Substitutions in an antibody Fv against a DUF222 domain-containing protein

The target, a DUF222 domain-containing protein from Chloroflexota: MTVKERSQDLNMVVEIVREHLFAHLDDSDLCKDMCAVIAINLRRIHEDTEKSANAWDKRAYHSKADALRREMSWALPMAQLAESLAYNARRFTAEDLDRLMDMLPDAYEMPKRPRFRNVEVMRGAAAAARQTLLRKR

The starting Fv: VH: EVKLVESGGGLGQPGGSLRLSCATSGFTFRKYEMNWARQPPGKALEWLGFIQDKAGGGTTEYSASVKGRFTISRDNSQGILYLQMNTLRAEDSATYYCARGLLSTLEYWGQGTSVTVSS VL: DVLMTQTPLSLPVSLGDQASISCRFSQSLLDDNGNNRLEWYLQKSGQSPKLLIYKGSNRFSGVPDRFSGSGSGTDFTLKISRVEAEDLGVYYCFQSMQVPYTFGGGTKLEIK

Backbone model:
Amino acid sequence: MTVKERSQDLNMVVEIVREHLFAHLDDSDLCKDMCAVIAINLRRIHEDTEKSANAWDKRAYHSKADALRREMSWALPMAQLAESLAYNARRFTAEDLDRLMDMLPDAYEMPKRPRFRNVEVMRGAAAAARQTLLRKR
Amino acid sequence: EVKLVESGGGLGQPGGSLRLSCATSGFTFRKYEMNWARQPPGKALEWLGFIQDKAGGGTTEYSASVKGRFTISRDNSQGILYLQMNTLRAEDSATYYCARGLLSTLEYWGQGTSVTVSS
Amino acid sequence: DVLMTQTPLSLPVSLGDQASISCRFSQSLLDDNGNNRLEWYLQKSGQSPKLLIYKGSNRFSGVPDRFSGSGSGTDFTLKISRVEAEDLGVYYCFQSMQVPYTFGGGTKLEIK
Repeated sequence: MTVKERSQDLNMVVEIVREHLFAHLDDSDLCKDMCAVIAINLRRIHEDTEKSANAWDKRAYHSKADALRREMSWALPMAQLAESLAYNARRFTAEDLDRLMDMLPDAYEMPKRPRFRNVEVMRGAAAAARQTLLRKR
Repeated sequence: EVKLVESGGGLGQPGGSLRLSCATSGFTFRKYEMNWARQPPGKALEWLGFIQDKAGGGTTEYSASVKGRFTISRDNSQGILYLQMNTLRAEDSATYYCARGLLSTLEYWGQGTSVTVSS
Repeated sequence: DVLMTQTPLSLPVSLGDQASISCRFSQSLLDDNGNNRLEWYLQKSGQSPKLLIYKGSNRFSGVPDRFSGSGSGTDFTLKISRVEAEDLGVYYCFQSMQVPYTFGGGTKLEIK
């Protein structure tokens, strides 16, 4: 994953959390699908971070590896929260959005250009992701 | 539980100053846009301005009626929003409300604090 | 500046009636994200305002389903399907498409 691809994945997460979840809070199923998209992107970012940090460790650049892990240490916990919200049995609520907002680092402001013209493209994402997880087990 | 409590209202003099505070709890304050609005007795609500969250750099915008006279600021460490009201006028007499904003939707409002500017 | 008109100023009703309140704007409130930057608030006598509907049509947490918001762009409507005593008060629309943000003049929902 390139630096540009990671930045694009982060921008998608930031846009969903800062804009689309609130704008569609009355549609719990769509909010859960959005949470699945958040989780997928953040797990990809976490895996890429670990690959990059491990490559630095193998080259004996341990300070650089440690700095990268610290910078991105929020991604996996936030992915885990998003997964729990996507797949639990209760409605997505304003309090759940507040929890996601709390985990998003302050450095990430709303992107200037939206990536989602129609949030309905995310509908069904939770179901699709769950089917993938069941096959892997 | 989200809570907002305004304080610092009271009697002011024309040309004088007052400082209002909005104490917050139940949410991570630095993550949210904060707004001030007011309502003169028997009149409609009036938006006064906002201050952006930490990610937005804490930038401010104001209504024309208060721009240049009022200043919005925030203490993210203590979770307190402020309104510095300078050059007070009789038309500033109102109940003042703080509100937590998300995309400028004013989600949660305080109970209000009353300001009276004697003529 | 966005010009806005909220109508009616006073809306006398009987309990159980349907009520309808309108806000119209000189410019579209539809933003680049596909959201209408329009809210509805209720202020009951002696209370602070409460959010009812945001982004044109979304009910905020705890708002009964007898409240609905509709419209897009320049014309917006708040409907109450069966007015209850707890619904009485002053309703405000609010636009956040363009600074300065503005409230409508209010609609007083009151008993005939």

The site combines two helical stretches of the target, one carrying Arg18, Glu19 and Phe22, the other Asp98, Met101 and Asp102, with loop residues such as Asp26 and Asp106 nearby. It offers many acidic side chains alongside some hydrophobic ones.

Antibody residues are marked HC (heavy chain) or LC (light chain), and unmarked residues are the target's. Numbering runs sequentially along each chain. All structures and binding outcomes here are computed predictions, not measurements. Each step modifies the current lead, initially the starting Fv, and is compared with it.

Step 1. HC threonine 105, which rests against Phe22 from CDR-H3, goes to valine. Predicted affinity is essentially unchanged, so the lead stays. Valine keeps the Phe22 contact, while LC Asn33 stops packing on Glu19. Threonine and valine have nearly the same shape, which suggests that the hydroxyl matters little here.

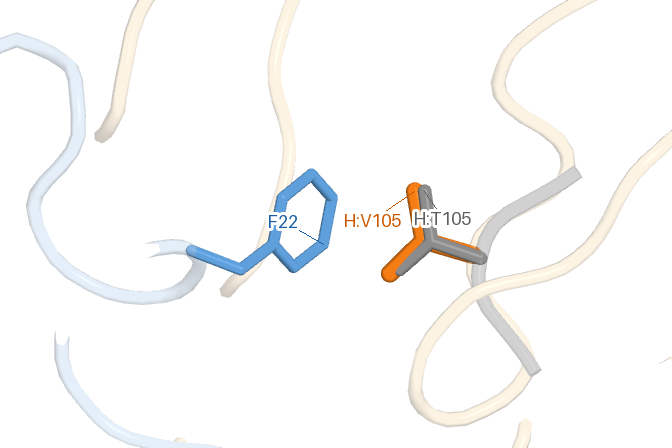
HC threonine 105 to valine beside Phe22, with the old side chain gray, the new one orange and target residues blue. These views use one predicted model apiece and draw its polar contacts as dashes; the description keeps to bonds found in a majority of the models.

Step 2. The same Phe22 contact is changed again, HC threonine 105 to phenylalanine. This variant is predicted to bind far worse and is dropped. It has no reliable docked position. Aromatic rings often pair well, but this spot probably has room only for a compact side chain.

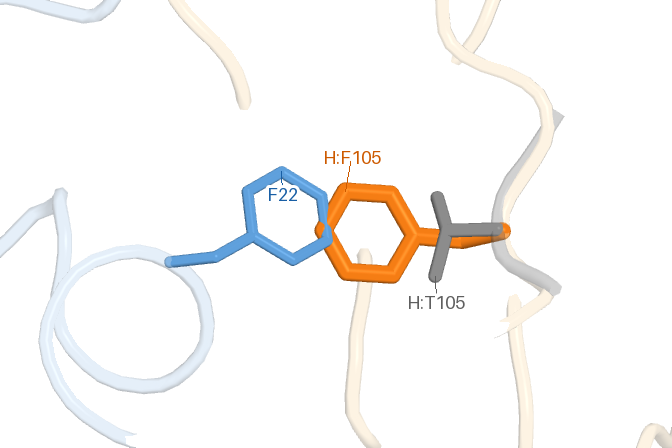
HC threonine 105 to phenylalanine, overlaid on the lead's pose near Phe22.

Step 3. In CDR-L1, LC asparagine 35 hydrogen bonds to Glu19, and the substitution is to proline. The modelled interaction gets much weaker, so asparagine stays. No convincing complex emerges. Proline restricts the backbone and removes its NH, so a distorted loop may matter more than the missing side-chain bond.

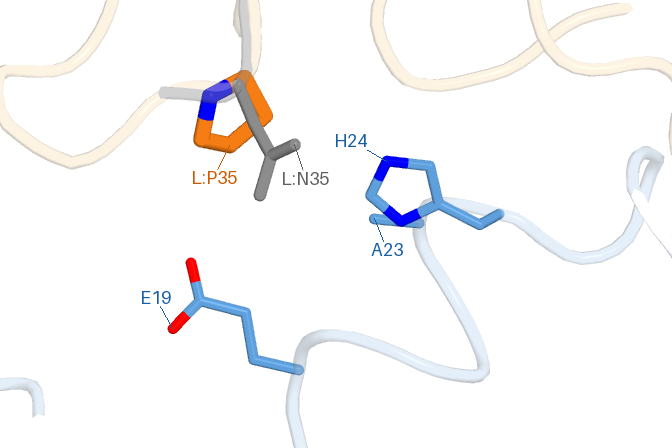
LC asparagine 35 to proline, with Glu19, Ala23 and His24.

Step 4. HC arginine 100, the CDR-H3 residue that forms a salt bridge with Asp98, goes to isoleucine. The predicted effect is strongly negative, and the substitution is discarded. The binding mode becomes uncertain. Isoleucine has neither arginine's reach nor its charge, and would likely leave Asp98 without its partner.

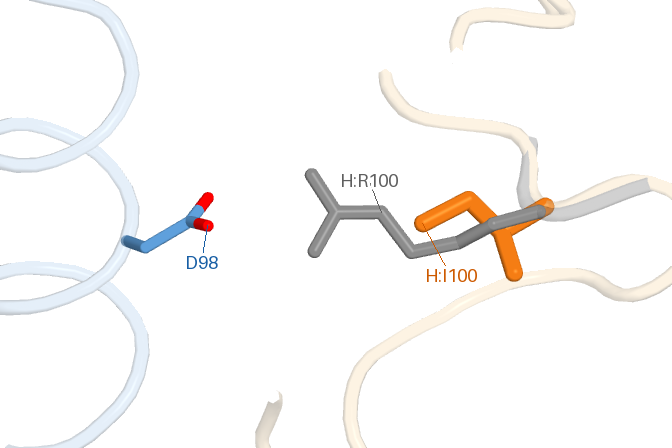
HC arginine 100 to isoleucine, superimposed on the lead's pose at Asp98.

Step 5. HC lysine 54 to leucine replaces a CDR-H2 residue that both packs and forms a salt bridge with Asp106. Predicted binding is about the same, and the lead is retained. Leucine still lies against Asp106. The charge pair may be dispensable because HC Arg30 and HC Lys31 also pair with that aspartate in the lead.

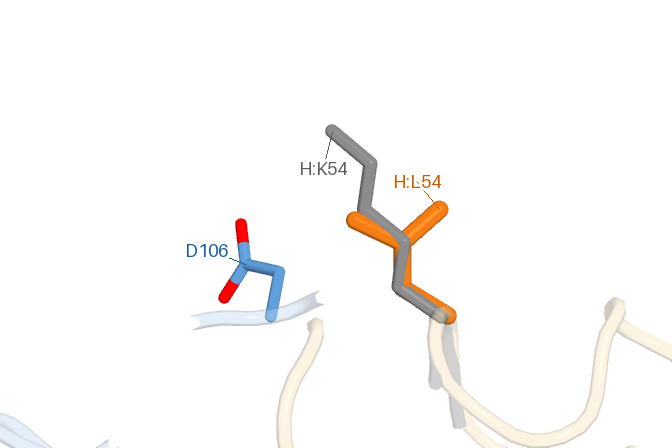
HC lysine 54 to leucine next to Asp106.

Step 6. HC glutamate 107, which packs against Phe22 from CDR-H3, goes to glutamine. Predicted affinity increases, making this the current lead. Glutamine keeps the contact. Elsewhere, HC Lys31 gains a backbone hydrogen bond to Arg18, HC Tyr32 meets Met101, and HC Ala55 meets Tyr108. A neutral amide of similar shape is probably easier to bury beside an aromatic ring, and it removes a negative charge facing an acidic site.

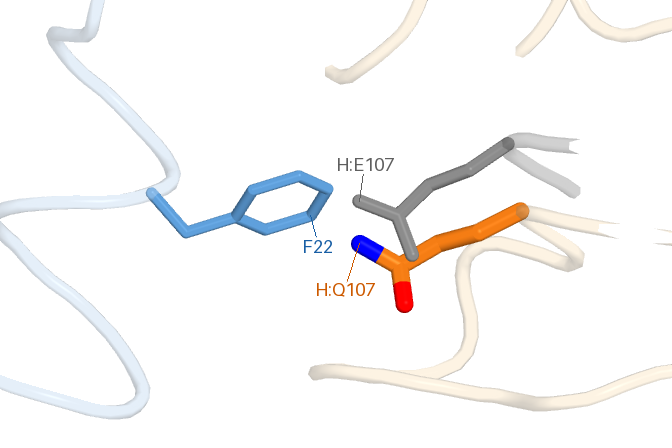
HC glutamate 107 to glutamine beside Phe22.

Step 7. Two substitutions come together, LC aspartate 32 to tyrosine and LC asparagine 58 to tyrosine. The aspartate touches Pro114, and the asparagine hydrogen bonds to the Ala23 backbone. The pair is predicted to bind worse and is set aside. LC Tyr32 hydrogen bonds to Arg113 and Arg117, and LC Tyr58 lies on Ala23 and His24, but HC Leu103 loses Phe22 and LC Asn33 loses His20. New outer contacts may come at the expense of central packing, though neither tyrosine can be blamed alone.

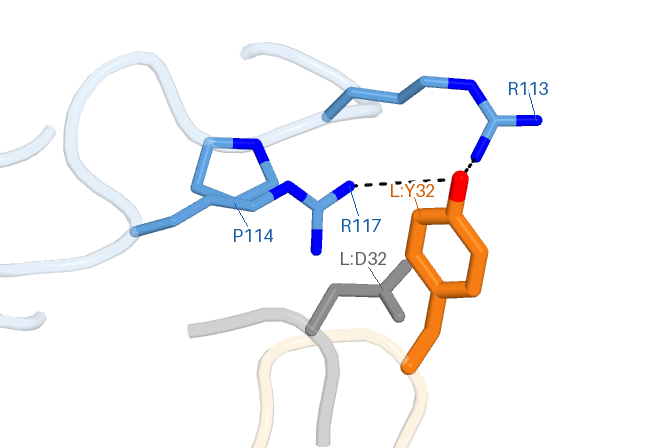
LC aspartate 32 to tyrosine, with Arg113, Pro114 and Arg117.

Step 8. HC leucine 102 sits in CDR-H3 against Phe22 and Met101, and it goes to aspartate. Predicted affinity decreases sharply, so leucine stays. The Fv no longer docks convincingly. Burying a carboxylate between these hydrophobic residues would probably cost both the packing and the charge's favorable contact with water.

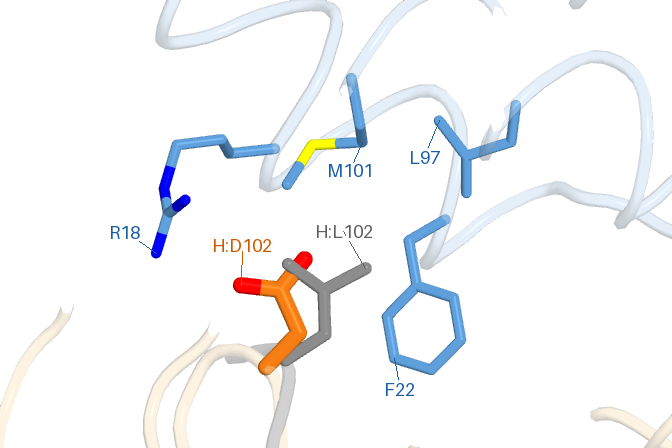
HC leucine 102 to aspartate, placed on the lead's pose among Arg18, Phe22, Leu97 and Met101.

Step 9. LC asparagine 58 to valine changes the CDR-L2 residue that hydrogen bonds to the Ala23 backbone. The modelled interaction gets stronger, and this becomes the current lead. Valine packs against Asp26 instead, while LC Asp32 loses Pro114 and LC Asn33 loses His20. The hydrogen bond appears expendable, and a compact side chain may fit better here, although the contacts do not fully explain the gain.

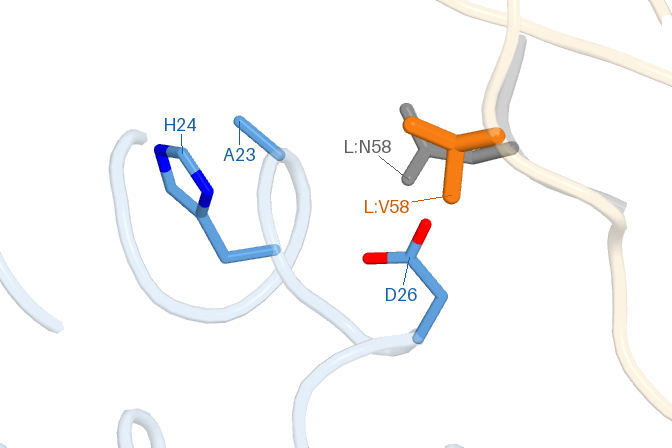
LC asparagine 58 to valine, with Ala23, His24 and Asp26.

Step 10. HC leucine 102 to isoleucine is combined with HC threonine 105 to arginine, both at positions touching Phe22. The predicted effect is large and negative, and neither is kept. The complex has no dependable arrangement. A bulky arginine would fit the crowding suspected in step 2, but isoleucine's different branching could also contribute.

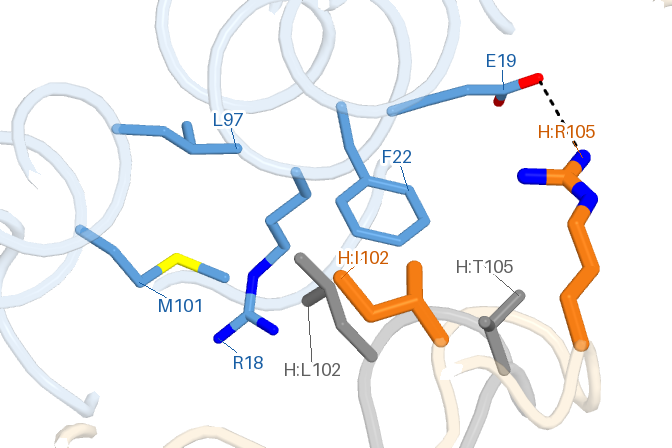
HC leucine 102 to isoleucine and HC threonine 105 to arginine, with Arg18, Glu19, Phe22, Leu97 and Met101.

Step 11. HC lysine 54 to glutamate reverses a charge paired with Asp106. With it comes LC glutamine 98 to lysine, at a CDR-L3 position with no consistent target contact. Predicted affinity holds about level, so the lead stands. The glutamate sits near the like-charged Asp106, and the new lysine finds no lasting partner. Together with step 5, this suggests that charge at HC 54 matters little, though the two substitutions could offset each other.

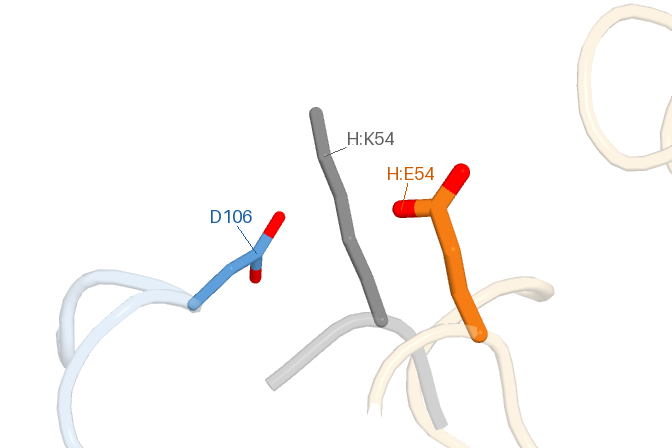
HC lysine 54 to glutamate near Asp106.

Step 12. The substitutions are HC lysine 31 to tyrosine and LC asparagine 33 to histidine. The CDR-H1 lysine pairs with Asp106 and hydrogen bonds to Arg18 and the Leu104 backbone. The asparagine bonds to Glu19 and touches Pro114. This variant is predicted to bind much worse and is abandoned. Its placement is unresolved. Both substitutions put rings into polar networks, and either could be responsible.

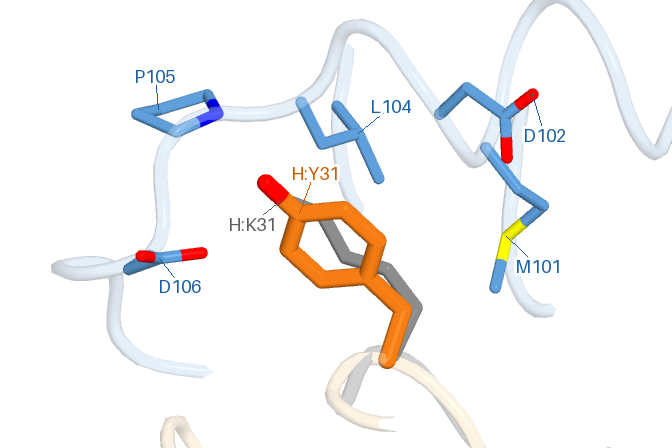
HC lysine 31 to tyrosine, overlaid on the lead's pose with Met101, Asp102, Leu104, Pro105 and Asp106.

Step 13. HC leucine 103, a CDR-H3 residue lying against Glu19, goes to phenylalanine. The predicted effect is neutral, and leucine is retained. The ring spans Arg18, Glu19 and Phe22, and LC Lys55 gains contact with Phe22, but HC Tyr32 loses Met101. There seems to be room here, with the gains and the loss perhaps cancelling.

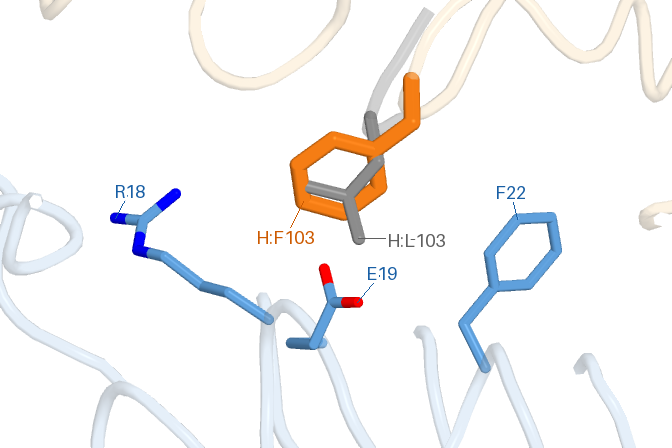
HC leucine 103 to phenylalanine, with Arg18, Glu19 and Phe22.

Step 14. LC asparagine 33, which bonds to Glu19 and touches Pro114, goes to aspartate, while LC valine 58 to tyrosine changes the contact with Asp26. The modelled interaction becomes far weaker, so the lead is unchanged. No trustworthy binding geometry results. Aspartate could repel Glu19, and tyrosine may be too large. Tyrosine here also featured in step 7, but neither step isolates it.

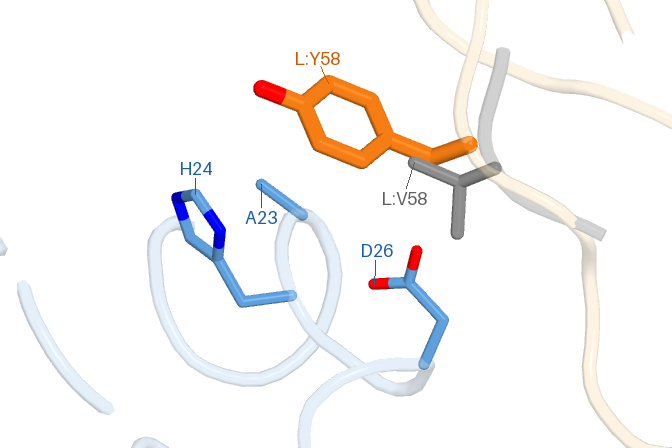
LC valine 58 to tyrosine, with Ala23, His24 and Asp26.

Step 15. HC glutamine 107 to leucine alters a side chain packed against Phe22. Predicted affinity decreases greatly, and glutamine stays. Leucine only grazes Phe22 and Ala94. LC Tyr54 gains contacts with Ala23, but LC Val58 loses Asp26. Leucine is also uncharged, so neutrality alone is not enough, and glutamine's length or polar tip probably matters.

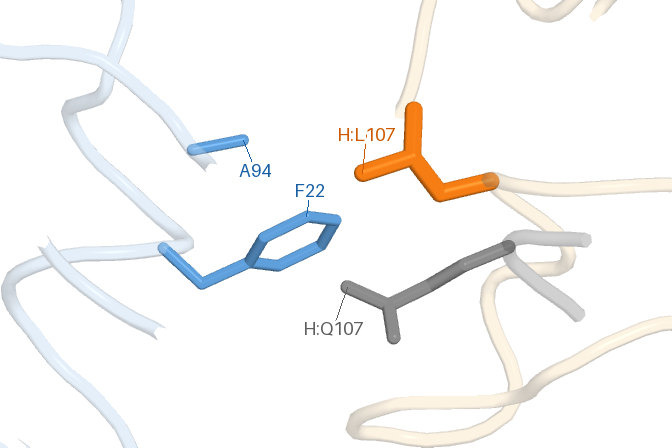
HC glutamine 107 to leucine near Phe22 and Ala94.

Step 16. LC asparagine 35 to lysine is paired with LC leucine 38 to alanine. Both lie in CDR-L1, where the asparagine hydrogen bonds to Glu19 and the leucine has no regular target contact. The predicted effect is positive, giving a new lead. Lysine just brushes His24, alanine makes no steady contact, and LC Ser61 now packs on Ala94. Added positive charge or a resettled loop might help, but the contacts do not say which. Giving up the Glu19 bond is tolerated, supporting a backbone explanation for step 3.

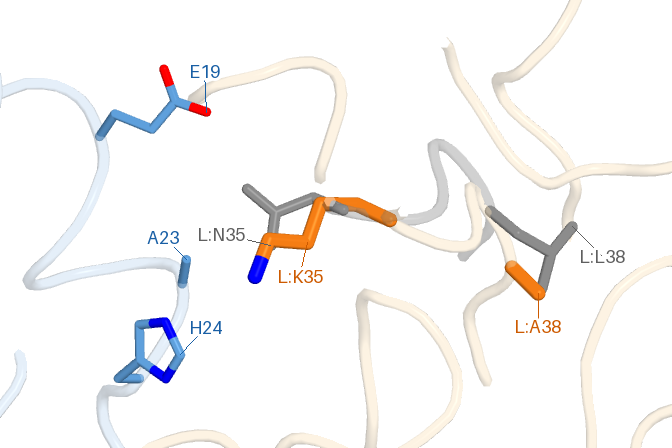
LC asparagine 35 to lysine and LC leucine 38 to alanine, with Glu19, Ala23 and His24.

Step 17. HC lysine 54, now only in light contact with Asp106, again goes to leucine. Predicted binding is much the same, and lysine is kept. Leucine packs on Asp106 and HC Ala55 meets Tyr108, while HC Lys31 trades its Met101 and Asp102 contacts for hydrogen bonds to Arg18 and Pro105. The contacts appear to rearrange without net benefit.

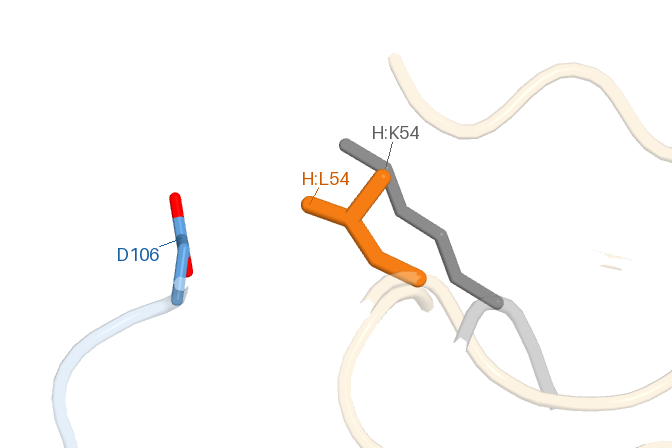
HC lysine 54 to leucine alongside Asp106.

The best design overall is the lead from step 16: VH: EVKLVESGGGLGQPGGSLRLSCATSGFTFRKYEMNWARQPPGKALEWLGFIQDKAGGGTTEYSASVKGRFTISRDNSQGILYLQMNTLRAEDSATYYCARGLLSTLQYWGQGTSVTVSS VL: DVLMTQTPLSLPVSLGDQASISCRFSQSLLDDNGKNRAEWYLQKSGQSPKLLIYKGSVRFSGVPDRFSGSGSGTDFTLKISRVEAEDLGVYYCFQSMQVPYTFGGGTKLEIK

It carries HC glutamate 107 to glutamine, LC asparagine 58 to valine, LC asparagine 35 to lysine and LC leucine 38 to alanine. It is predicted to bind far better than the starting Fv, with a confidently modelled interface.

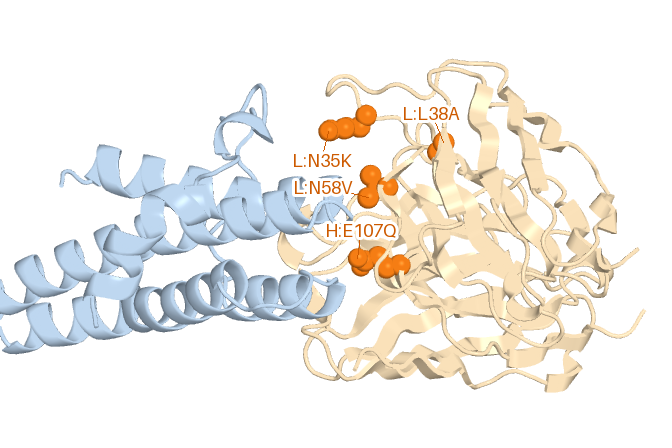
The whole final complex, with the target pale blue, the binder pale orange and side chains that differ from the start as orange spheres.

The predictions favor a close fit around Phe22, which is surrounded by HC Leu102, Leu103, Thr105 and Gln107 and by LC Tyr54 and Phe60. They favor hydrophobic leucine at HC 102, a compact threonine or valine at HC 105, and neutral, polar glutamine at HC 107. HC 103 accepts leucine or phenylalanine.

Along the acidic stretch, the models favor HC Arg100 paired with Asp98. HC Tyr32 also bonds to Asp98, HC Thr28 to Asp102 and HC Arg30 to Asp106, while HC Lys31 engages the nearby backbone, though none of these was changed alone. HC 54 is tolerant. On the light chain, the preferred choices are valine at LC 58 beside Asp26, and LC Lys35 together with LC Ala38.

The predictions argue against a carboxylate at HC 102, bulk at HC 105, leucine at HC 107, proline at LC 35 and a hydrophobic replacement for HC Arg100. Extra peripheral contacts are not enough on their own to raise predicted affinity.